Reading a nanobody's grip on nucleoside-diphosphate kinase, one edit at a time

The surface that the binder covers lies mostly along one strand of the target, running from E32 through V33, V34, R35, W36, K37 and T38 to T40. Around it sit R4, T74, R76, F78 and E81 on other strands, and N20 and L23 on a helix. It is a mixed surface. W36, F78, L23 and the two valines offer greasy area, R4, R35, K37 and R76 carry positive charge, and E32 and E81 carry negative charge. A binder here has to satisfy both kinds of chemistry.

The target is a nucleoside-diphosphate kinase from an unclassified member of the Bacillota, an enzyme of the family that moves phosphate groups between nucleotides. The binder is a nanobody, a single antibody domain that usually recognizes its target through three loops, CDR1, CDR2 and CDR3. Residues in both chains are numbered sequentially along the sequences shown. Every structure here is a computed model, and the direction of each change in binding is likewise a computational prediction that no measurement has confirmed.

Target sequence: MASRTFIMLKPDAIEKSLENEILAFFKDYGIEVVRWKTVTVDEPLIMSHYQEIIDRLNLPDFPNRIRAYFVGKTVRIFEMESKENNVVAKVRELIGTTDPSKAGADTIRGKYSNDSMELAKQQERLVHNLIHASDSDENAYKEIELWFK

Starting binder sequence: DVQLVESGGGLVQAGGSLRVSCAASGRTLFIEQEGWFRQAPGKEREFVAAILYGLRYTYYADSVKGRFTISRDSAKNTVYLQMNSLKPEDTAVYYCAASLYGNRKLLGKAGGYDYWGQGTQVTVSS

The two are predicted to dock like this:
């Protein structure tokens, strides 16, 4: 059975019109789109998406930074598929590290984002790192259900 | 909501060409796929062609490959179907369709589309 994962092109990727470049990056590795949708993000949806991270970090300003980055903005969501078993791990490898300034030049974040965690901290915001990908098979299932419901 | 209006149908001789158009209005930013279907009298509606909005991917029924081309003009929110080498078998009412959801398995199926135009008649004479 083909393996599945969830990705979301974040507002910065949409504003830079990077959709085709990013999806072509995955297609080169046999990772293909199954379902897709354009979404205007509302607060309940994005808070549900981030709830485990919000609870774990327990940082007073983190939810506000999520609102600033996402609420009212346009994202594109994708259910992705590969014939190989480890698509979740492979997609995360291809997107690179959370901090684009430390991501390899052959990753999506390293190639297309000019932001950094240091700059984001100075500006008191989330880092603009283009893309979210599920971190486990369990979360891929949950995120697909949440965003495509 | 999305509204779709077809135009450009008519009568054409076999071997000829015709272009039909589908103008979209309403929530067009959220359209993920658009397609053309056709229906001859007494037959079920059949898939002709689809284009994935923003992905530059096109898909065709086997019966029209090489003869028909689907394209999109983003500035006009209009999808075109250029039909060349027309045959009497191409005679039908042509419907454009759109969906706010992309699903690769449903690109060629009417169930993959939520919004439909009123149709435009194409008649290919012998």
């Amino acid at each position: 059975m083909a393996s599945r994962t969830f990705i979301m092109l974040k507002p910065d990727a949409i504003e830079k019109s990077l959709e085709n470049e990013i999806l072509a990056f995955f297609k080169d590795y046999g990772i293909e789109v199954v379902r897709w949708k354009t979404v205007t993000v509302d607060e309940p949806l994005i808070m549900s998406h981030y709830q485990e991270i919000i609870d774990r970090l327990n940082l007073p300003d983190f939810p506000n930074r999520i609102r600033a980055y996402f609420v009212g903005k346009t994202v594109r969501i994708f259910e992705m598929e590969s014939k190989e078993n480890n698509v979740v791990a492979k997609v995360r490898e291809l997107i690179g590290t959370t901090d684009p300034s430390k991501a390899g030049a052959d990753t999506i974040r390293g190639k297309y984002s000019n932001d950094s965690m240091e700059l984001a901290k100075q500006q008191e915001r989330l880092v603009h790192n283009l893309i979210h990908a599920s971190d486990s098979d369990e979360n891929a299932y949950k995120e697909i259900e949440l965003w495509f419901k | 909501d999305v509204q779709l209006v077809e135009s450009g149908g008519g009568l054409v001789q076999a071997g000829g060409s015709l272009r039909v158009s589908c103008a979209a209005s309403g929530r067009t930013l959220f359209i993920e796929q658009e397609g053309w279907f056709r229906q001859a009298p007494g037959k079920e509606r059949e898939f002709v062609a689809a284009i994935l909005y923003g992905l530059r991917y096109t898909y065709y029924a086997d019966s029209v490959k090489g003869r028909f081309t689907i394209s999109r003009d983003s500035a006009k929110n209009t999808v075109y179907l250029q039909m060349n080498s027309l045959k009497p078998e191409d005679t039908a009412v042509y419907y454009c369709a759109a969906s706010l959801y992309g699903n690769r398995k449903l690109l060629g199926k009417a169930g993959g589309y939520d919004y439909w135009g009123q149709g435009t008649q194409v008649t290919v004479s012998s």

The starting design is the first working design. The model finds no reliable placement for it on the target, so none of its residues can yet be assigned a contact. Each variant below is compared with the working design of its moment, and replaces it only if it is predicted to bind more tightly.

The first variant carries R104->V, in CDR3. It is predicted to bind more weakly than the working design. The edit swaps a long, positively charged side chain for a short, greasy one. Neither binder has a dependable placement, so the contacts cannot say why the prediction falls. R104 stays.

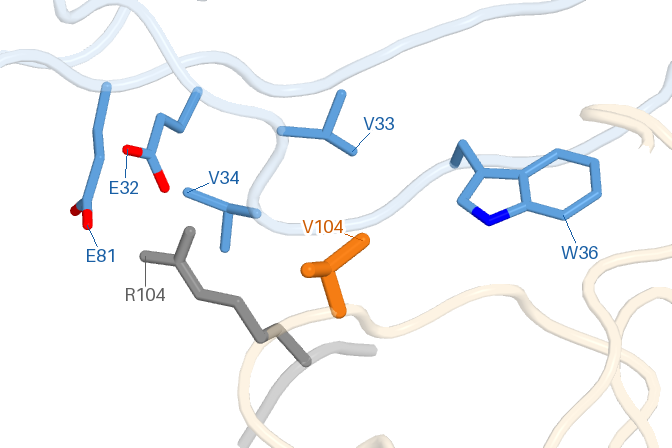
Binder edit R104->V in close-up, with the old side chain in gray, the new one in orange and target residues E32, V33, V34, W36 and E81 in blue. Throughout, dashed lines are the polar contacts of just the one model drawn; the text counts only contacts that most of the models share.

The second variant carries Y57->K, at the end of CDR2. Predicted affinity falls here too. A large aromatic side chain gives way to a flexible, positively charged one, but again there is no trustworthy placement before or after the edit, and so no contact to hold responsible. The working design keeps Y57.

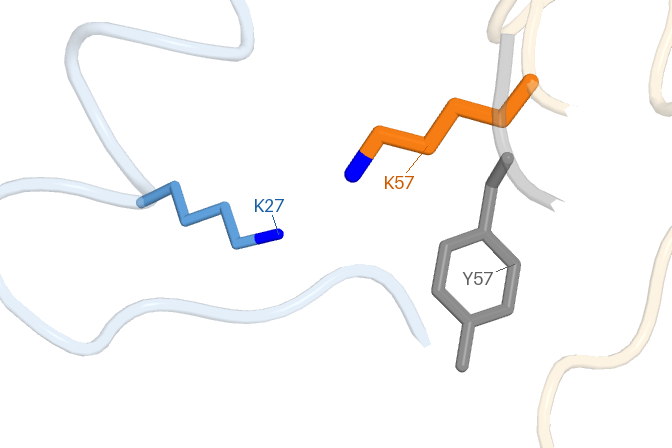
Binder edit Y57->K in close-up, with target residue K27.

In the third variant the edit is E32->R, in CDR1, which reverses the charge of the side chain from negative to positive. It is predicted to be harmful. A charge reversal can matter a great deal on a surface as charged as this one, but with neither binder reliably placed, the model does not show which target residue, if any, feels the change. E32 is retained, and the working design is still the starting sequence.

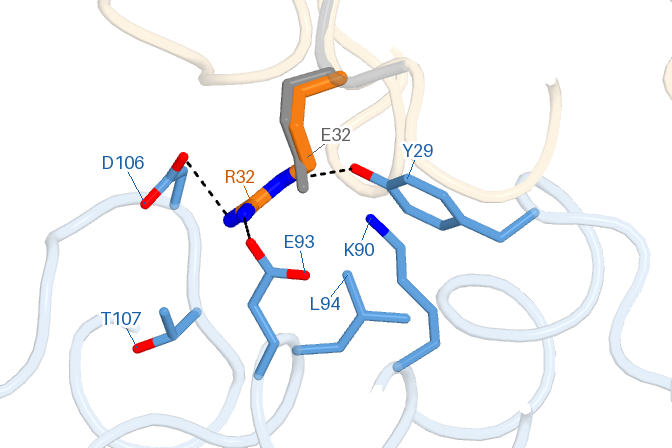
Binder edit E32->R in close-up, with the old binder laid onto the new pose and target residues Y29, K90, E93, L94, D106 and T107 drawn.

The fourth variant carries L52->T, in CDR2. It is predicted to bind far more tightly. The binder now has a dependable placement, in which T52 packs against the target's W36. Leucine is the greasier and bulkier of the two, so a simple count of greasy area would not have favored this edit. One possible reading is that the smaller threonine fits better beside the broad tryptophan. L52->T is carried forward, and from here on contacts can be compared.

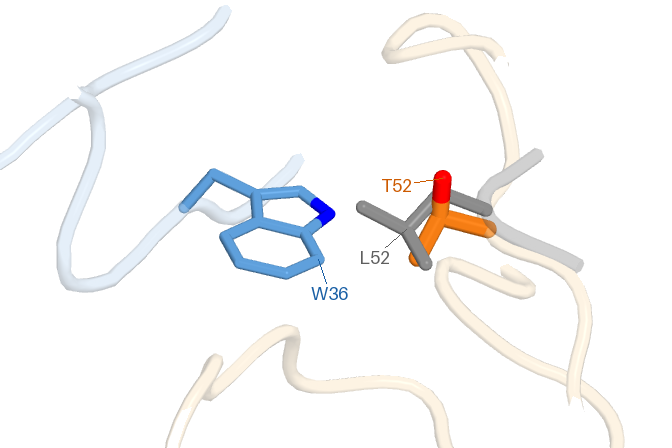
Binder edit L52->T in close-up, with target residue W36.

Next comes G102->W, in CDR3. The variant is predicted to bind far more weakly. In the working design, G102 forms a hydrogen bond from its own backbone to the backbone of the target's W36. With tryptophan there, the reliable placement disappears, and that contact with it. Glycine has no side chain, whereas tryptophan has the largest of all, so the likely problem is bulk where the two backbones need to come close. G102 stays.

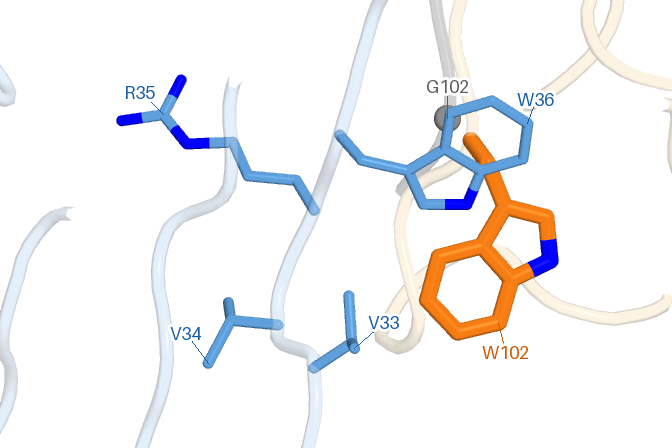
Binder edit G102->W in close-up, with target residues V33, V34, R35 and W36.

The following variant carries G54->L, in CDR2. Predicted affinity rises plainly. G54 makes only slight contact with N20, L23 and R76 of the target, while L54 packs against L23, W36 and F78. The neighbors rearrange as well: L55 moves its packing from W36 to N20, R56 gives up its packing on N20, and the backbone of Y53 loses a hydrogen bond to R76. The probable gain is greasy side chain set against greasy surface, enough to outweigh those losses. The working design now has T52 and L54.

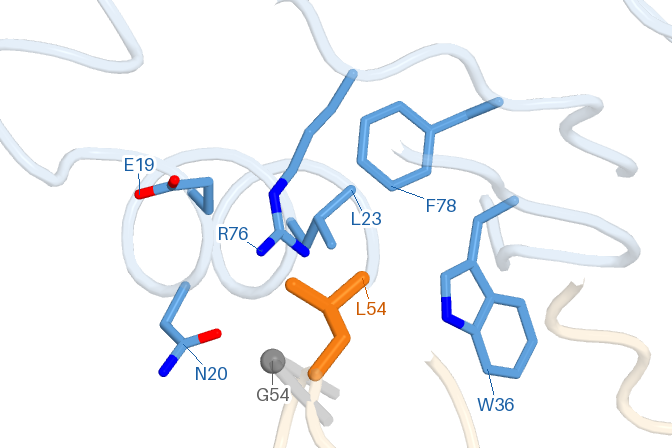
Binder edit G54->L in close-up, with target residues E19, N20, L23, W36, R76 and F78.

Now the edit is Y101->I, in CDR3. This variant is predicted to bind far more weakly. Y101 both hydrogen-bonds to the target's K37 and packs against it. Isoleucine cannot make a side-chain hydrogen bond, and the variant has no dependable placement at all. The lost hydrogen bond may contribute, though one bond is a thin explanation for so large a fall. Y101 is kept.

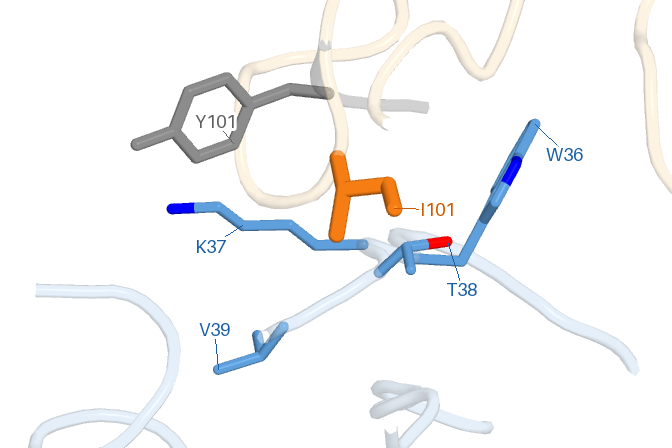
Binder edit Y101->I in close-up, with the variant laid onto the earlier design's pose and target residues W36, K37, T38 and V39 drawn.

R104->V is tested again, this time in a binder with a defined interface. The edit is predicted to be neutral. R104 forms salt bridges with the target's E32 and E81, and its side chain also hydrogen-bonds to the backbone of V33. V104 loses all of these but packs against V34 and W36. The backbone hydrogen bond between position 104 and V34 is present in both. It seems that greasy contact roughly pays for the lost charge pairing. With no predicted gain, the working design keeps arginine.

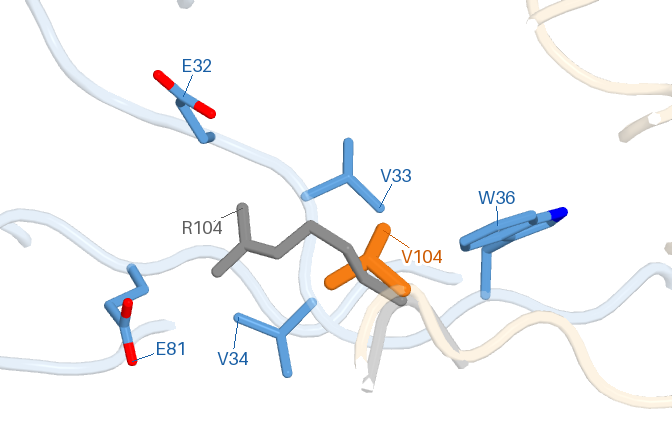
Binder edit R104->V in close-up, with target residues E32, V33, V34, W36 and E81.

Another variant changes the glycine of CDR3, this time with G102->Q. It is predicted to be very harmful. Glutamine is much smaller than tryptophan, and polar, yet the result is the same: the reliable placement is gone, and so is the backbone hydrogen bond to W36. Since two such different side chains both fail, the inference is that position 102 has little tolerance for a sizeable side chain of either kind. Glycine remains.

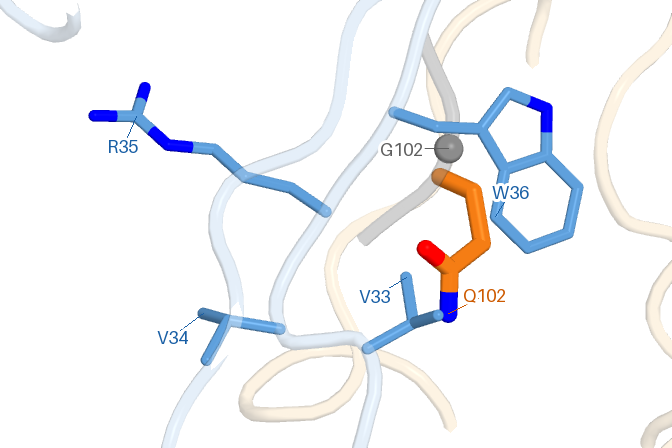
Binder edit G102->Q in close-up, with target residues V33, V34, R35 and W36.

The next variant carries L29->F, in CDR1. It is predicted to bind more tightly, by a plain margin. L29 has no lasting contact with the target, whereas F29 packs against T38 and T74. The larger aromatic side chain probably covers surface that leucine leaves bare. The edit is carried forward, so the working design now has F29, T52 and L54.

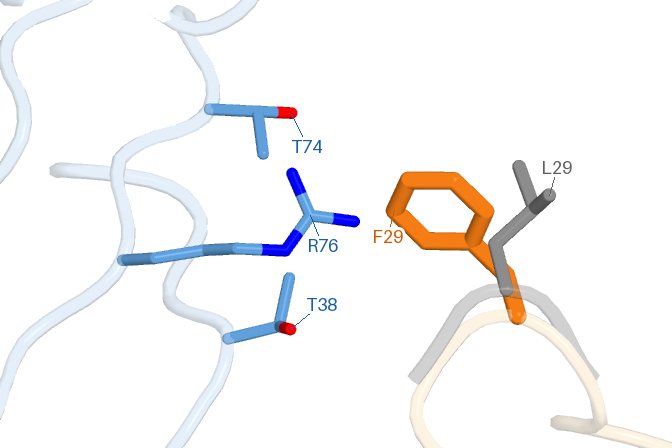
Binder edit L29->F in close-up, with target residues T38, T74 and R76.

Y101->I returns, now in a binder that has F29. Here the edit is predicted to be helpful, again by a plain margin. The hydrogen bond from Y101 to K37 is lost, as expected, but I101 still packs against K37 and the placement holds. The only sequence difference between this test and the earlier one is F29, so the effect of the edit appears to depend on that residue. The contacts show what isoleucine keeps, but not why it should do better than tyrosine. I101 joins the working design.

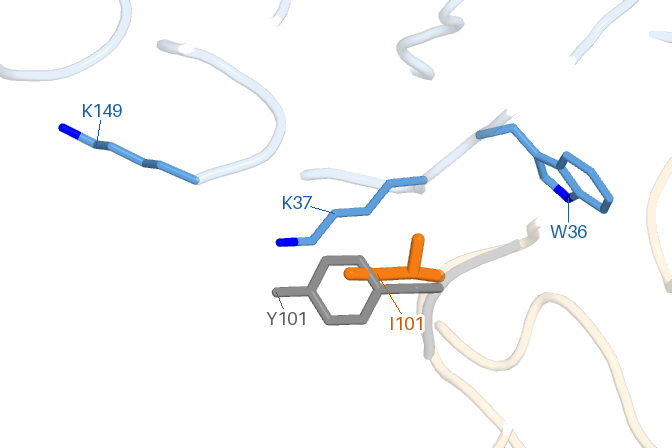
Binder edit Y101->I in close-up, with target residues W36, K37 and K149.

R104->V is then tried against this newer background. Predicted affinity stays about level. R104 now has its salt bridge with E81 alone, and keeps its side-chain hydrogen bond to the backbone of V33. V104 gives these up and packs against V34 and W36, while the backbone hydrogen bond to V34 again survives. The exchange of charge for greasy contact looks even, as it did before. Arginine stays in the working design.

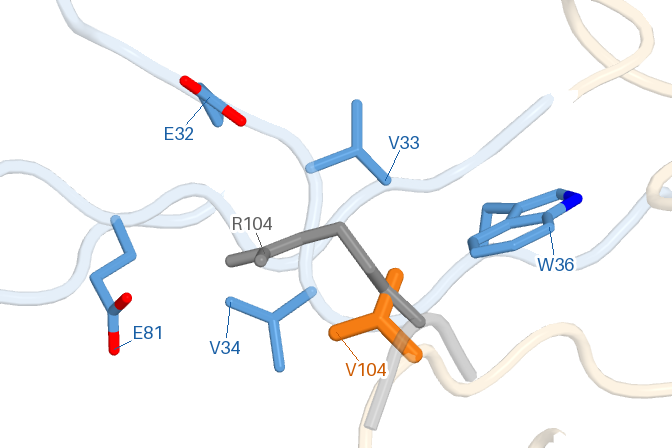
Binder edit R104->V in close-up, with target residues E32, V33, V34, W36 and E81.

One residue along CDR3, the edit K105->L is predicted to be harmless, with no real change either way. K105 forms a salt bridge with the target's E81 but also sits near R4, which has the same charge. L105 loses both the attraction and the repulsion, and makes only light contact with R4 and V34. The two charge effects may largely cancel, which would explain the flat result. K105 is kept.

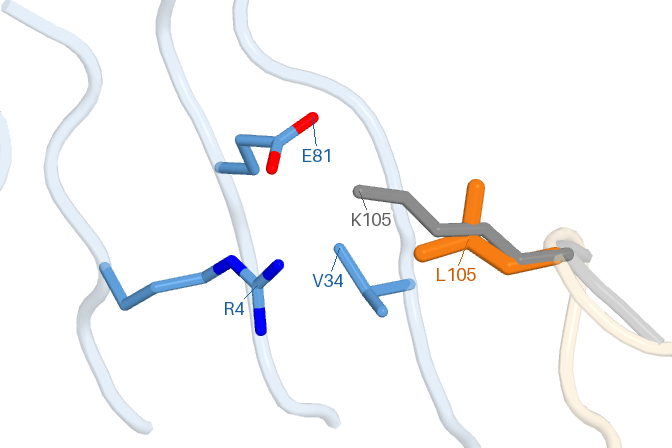
Binder edit K105->L in close-up, with target residues R4, V34 and E81.

Y57->K also gets a second test, now with a defined interface. The variant is predicted to bind far more weakly. Neither Y57 nor K57 has a lasting contact with the target, so nothing at the position itself accounts for the fall. What does change is the way the whole binder sits: it shifts, and the salt bridge between the binder's E32 and the target's R76 is lost. That loss fits the weaker prediction, but how residue 57 brings it about is not clear. Tyrosine stays.

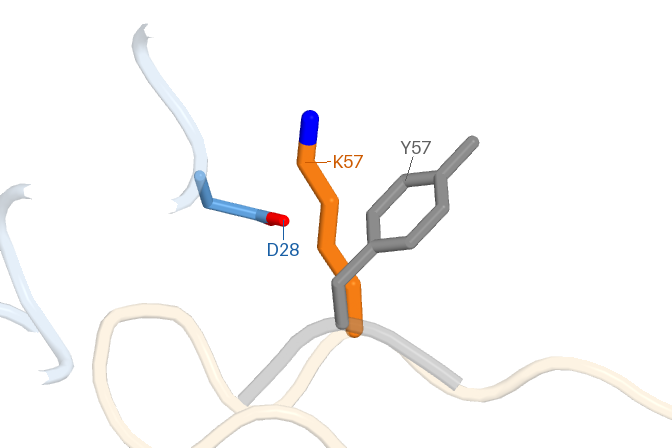
Binder edit Y57->K in close-up, with the old binder laid onto the new pose and target residue D28 drawn.

The last variant carries I101->L, in CDR3. It is predicted to be very harmful. I101 packs against K37, but with leucine the dependable placement is lost. The two side chains are equally large and equally greasy, and differ only in where they branch, so shape is the likeliest cause. The working design keeps isoleucine.

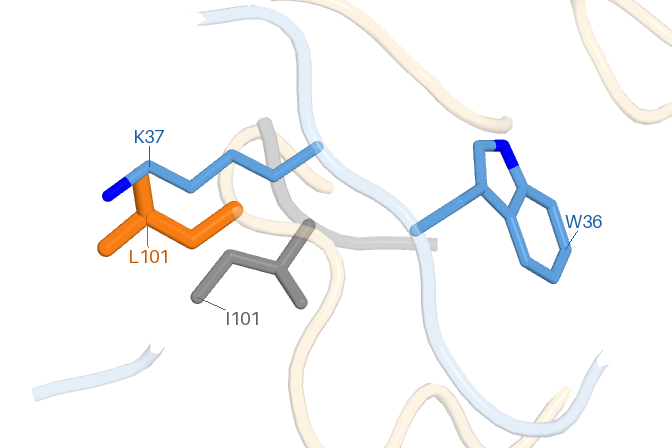
Binder edit I101->L in close-up, with the variant laid onto the earlier design's pose and target residues W36 and K37 drawn.

The overall best design is therefore the one with L29->F, L52->T, G54->L and Y101->I, and it is predicted to bind far more tightly than the starting design.

Final binder sequence: DVQLVESGGGLVQAGGSLRVSCAASGRTFFIEQEGWFRQAPGKEREFVAAITYLLRYTYYADSVKGRFTISRDSAKNTVYLQMNSLKPEDTAVYYCAASLIGNRKLLGKAGGYDYWGQGTQVTVSS

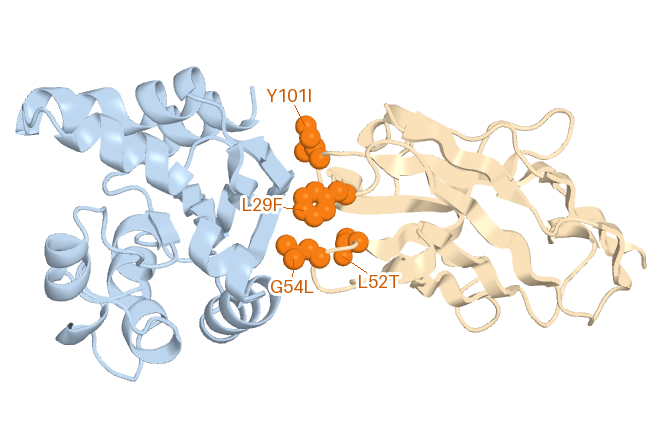
The whole final complex, with the target in pale blue, the binder in pale orange, and the side chains that differ from the start as orange spheres.

What does this target want from a binder? The predictions favor an interface centered on W36 and spread over all three loops. In CDR2, position 52 favors threonine over leucine against W36, and position 54 favors a greasy side chain that can cover L23, W36 and F78. In CDR1, position 29 favors an aromatic residue over T38 and T74. E32 looks worth keeping, because in the final model it pairs with R76 and hydrogen-bonds to W36 and T38, though its replacement was tested only before the binder had a reliable placement.

In CDR3, glycine at 102 is the clearest requirement, since both larger side chains tried there are predicted to cost the placement. Position 101 favors isoleucine against K37, but only with F29 present, and leucine is no substitute. Positions 104 and 105 are more forgiving: once the binder is placed, charged and greasy side chains come out about even. The edits to avoid are bulk at 102, leucine at 101 and lysine at 57, where tyrosine matters for reasons the contacts do not reveal. The broader lesson is that an edit should be judged in its background, because the same change at 101 is predicted to harm one working design and help another.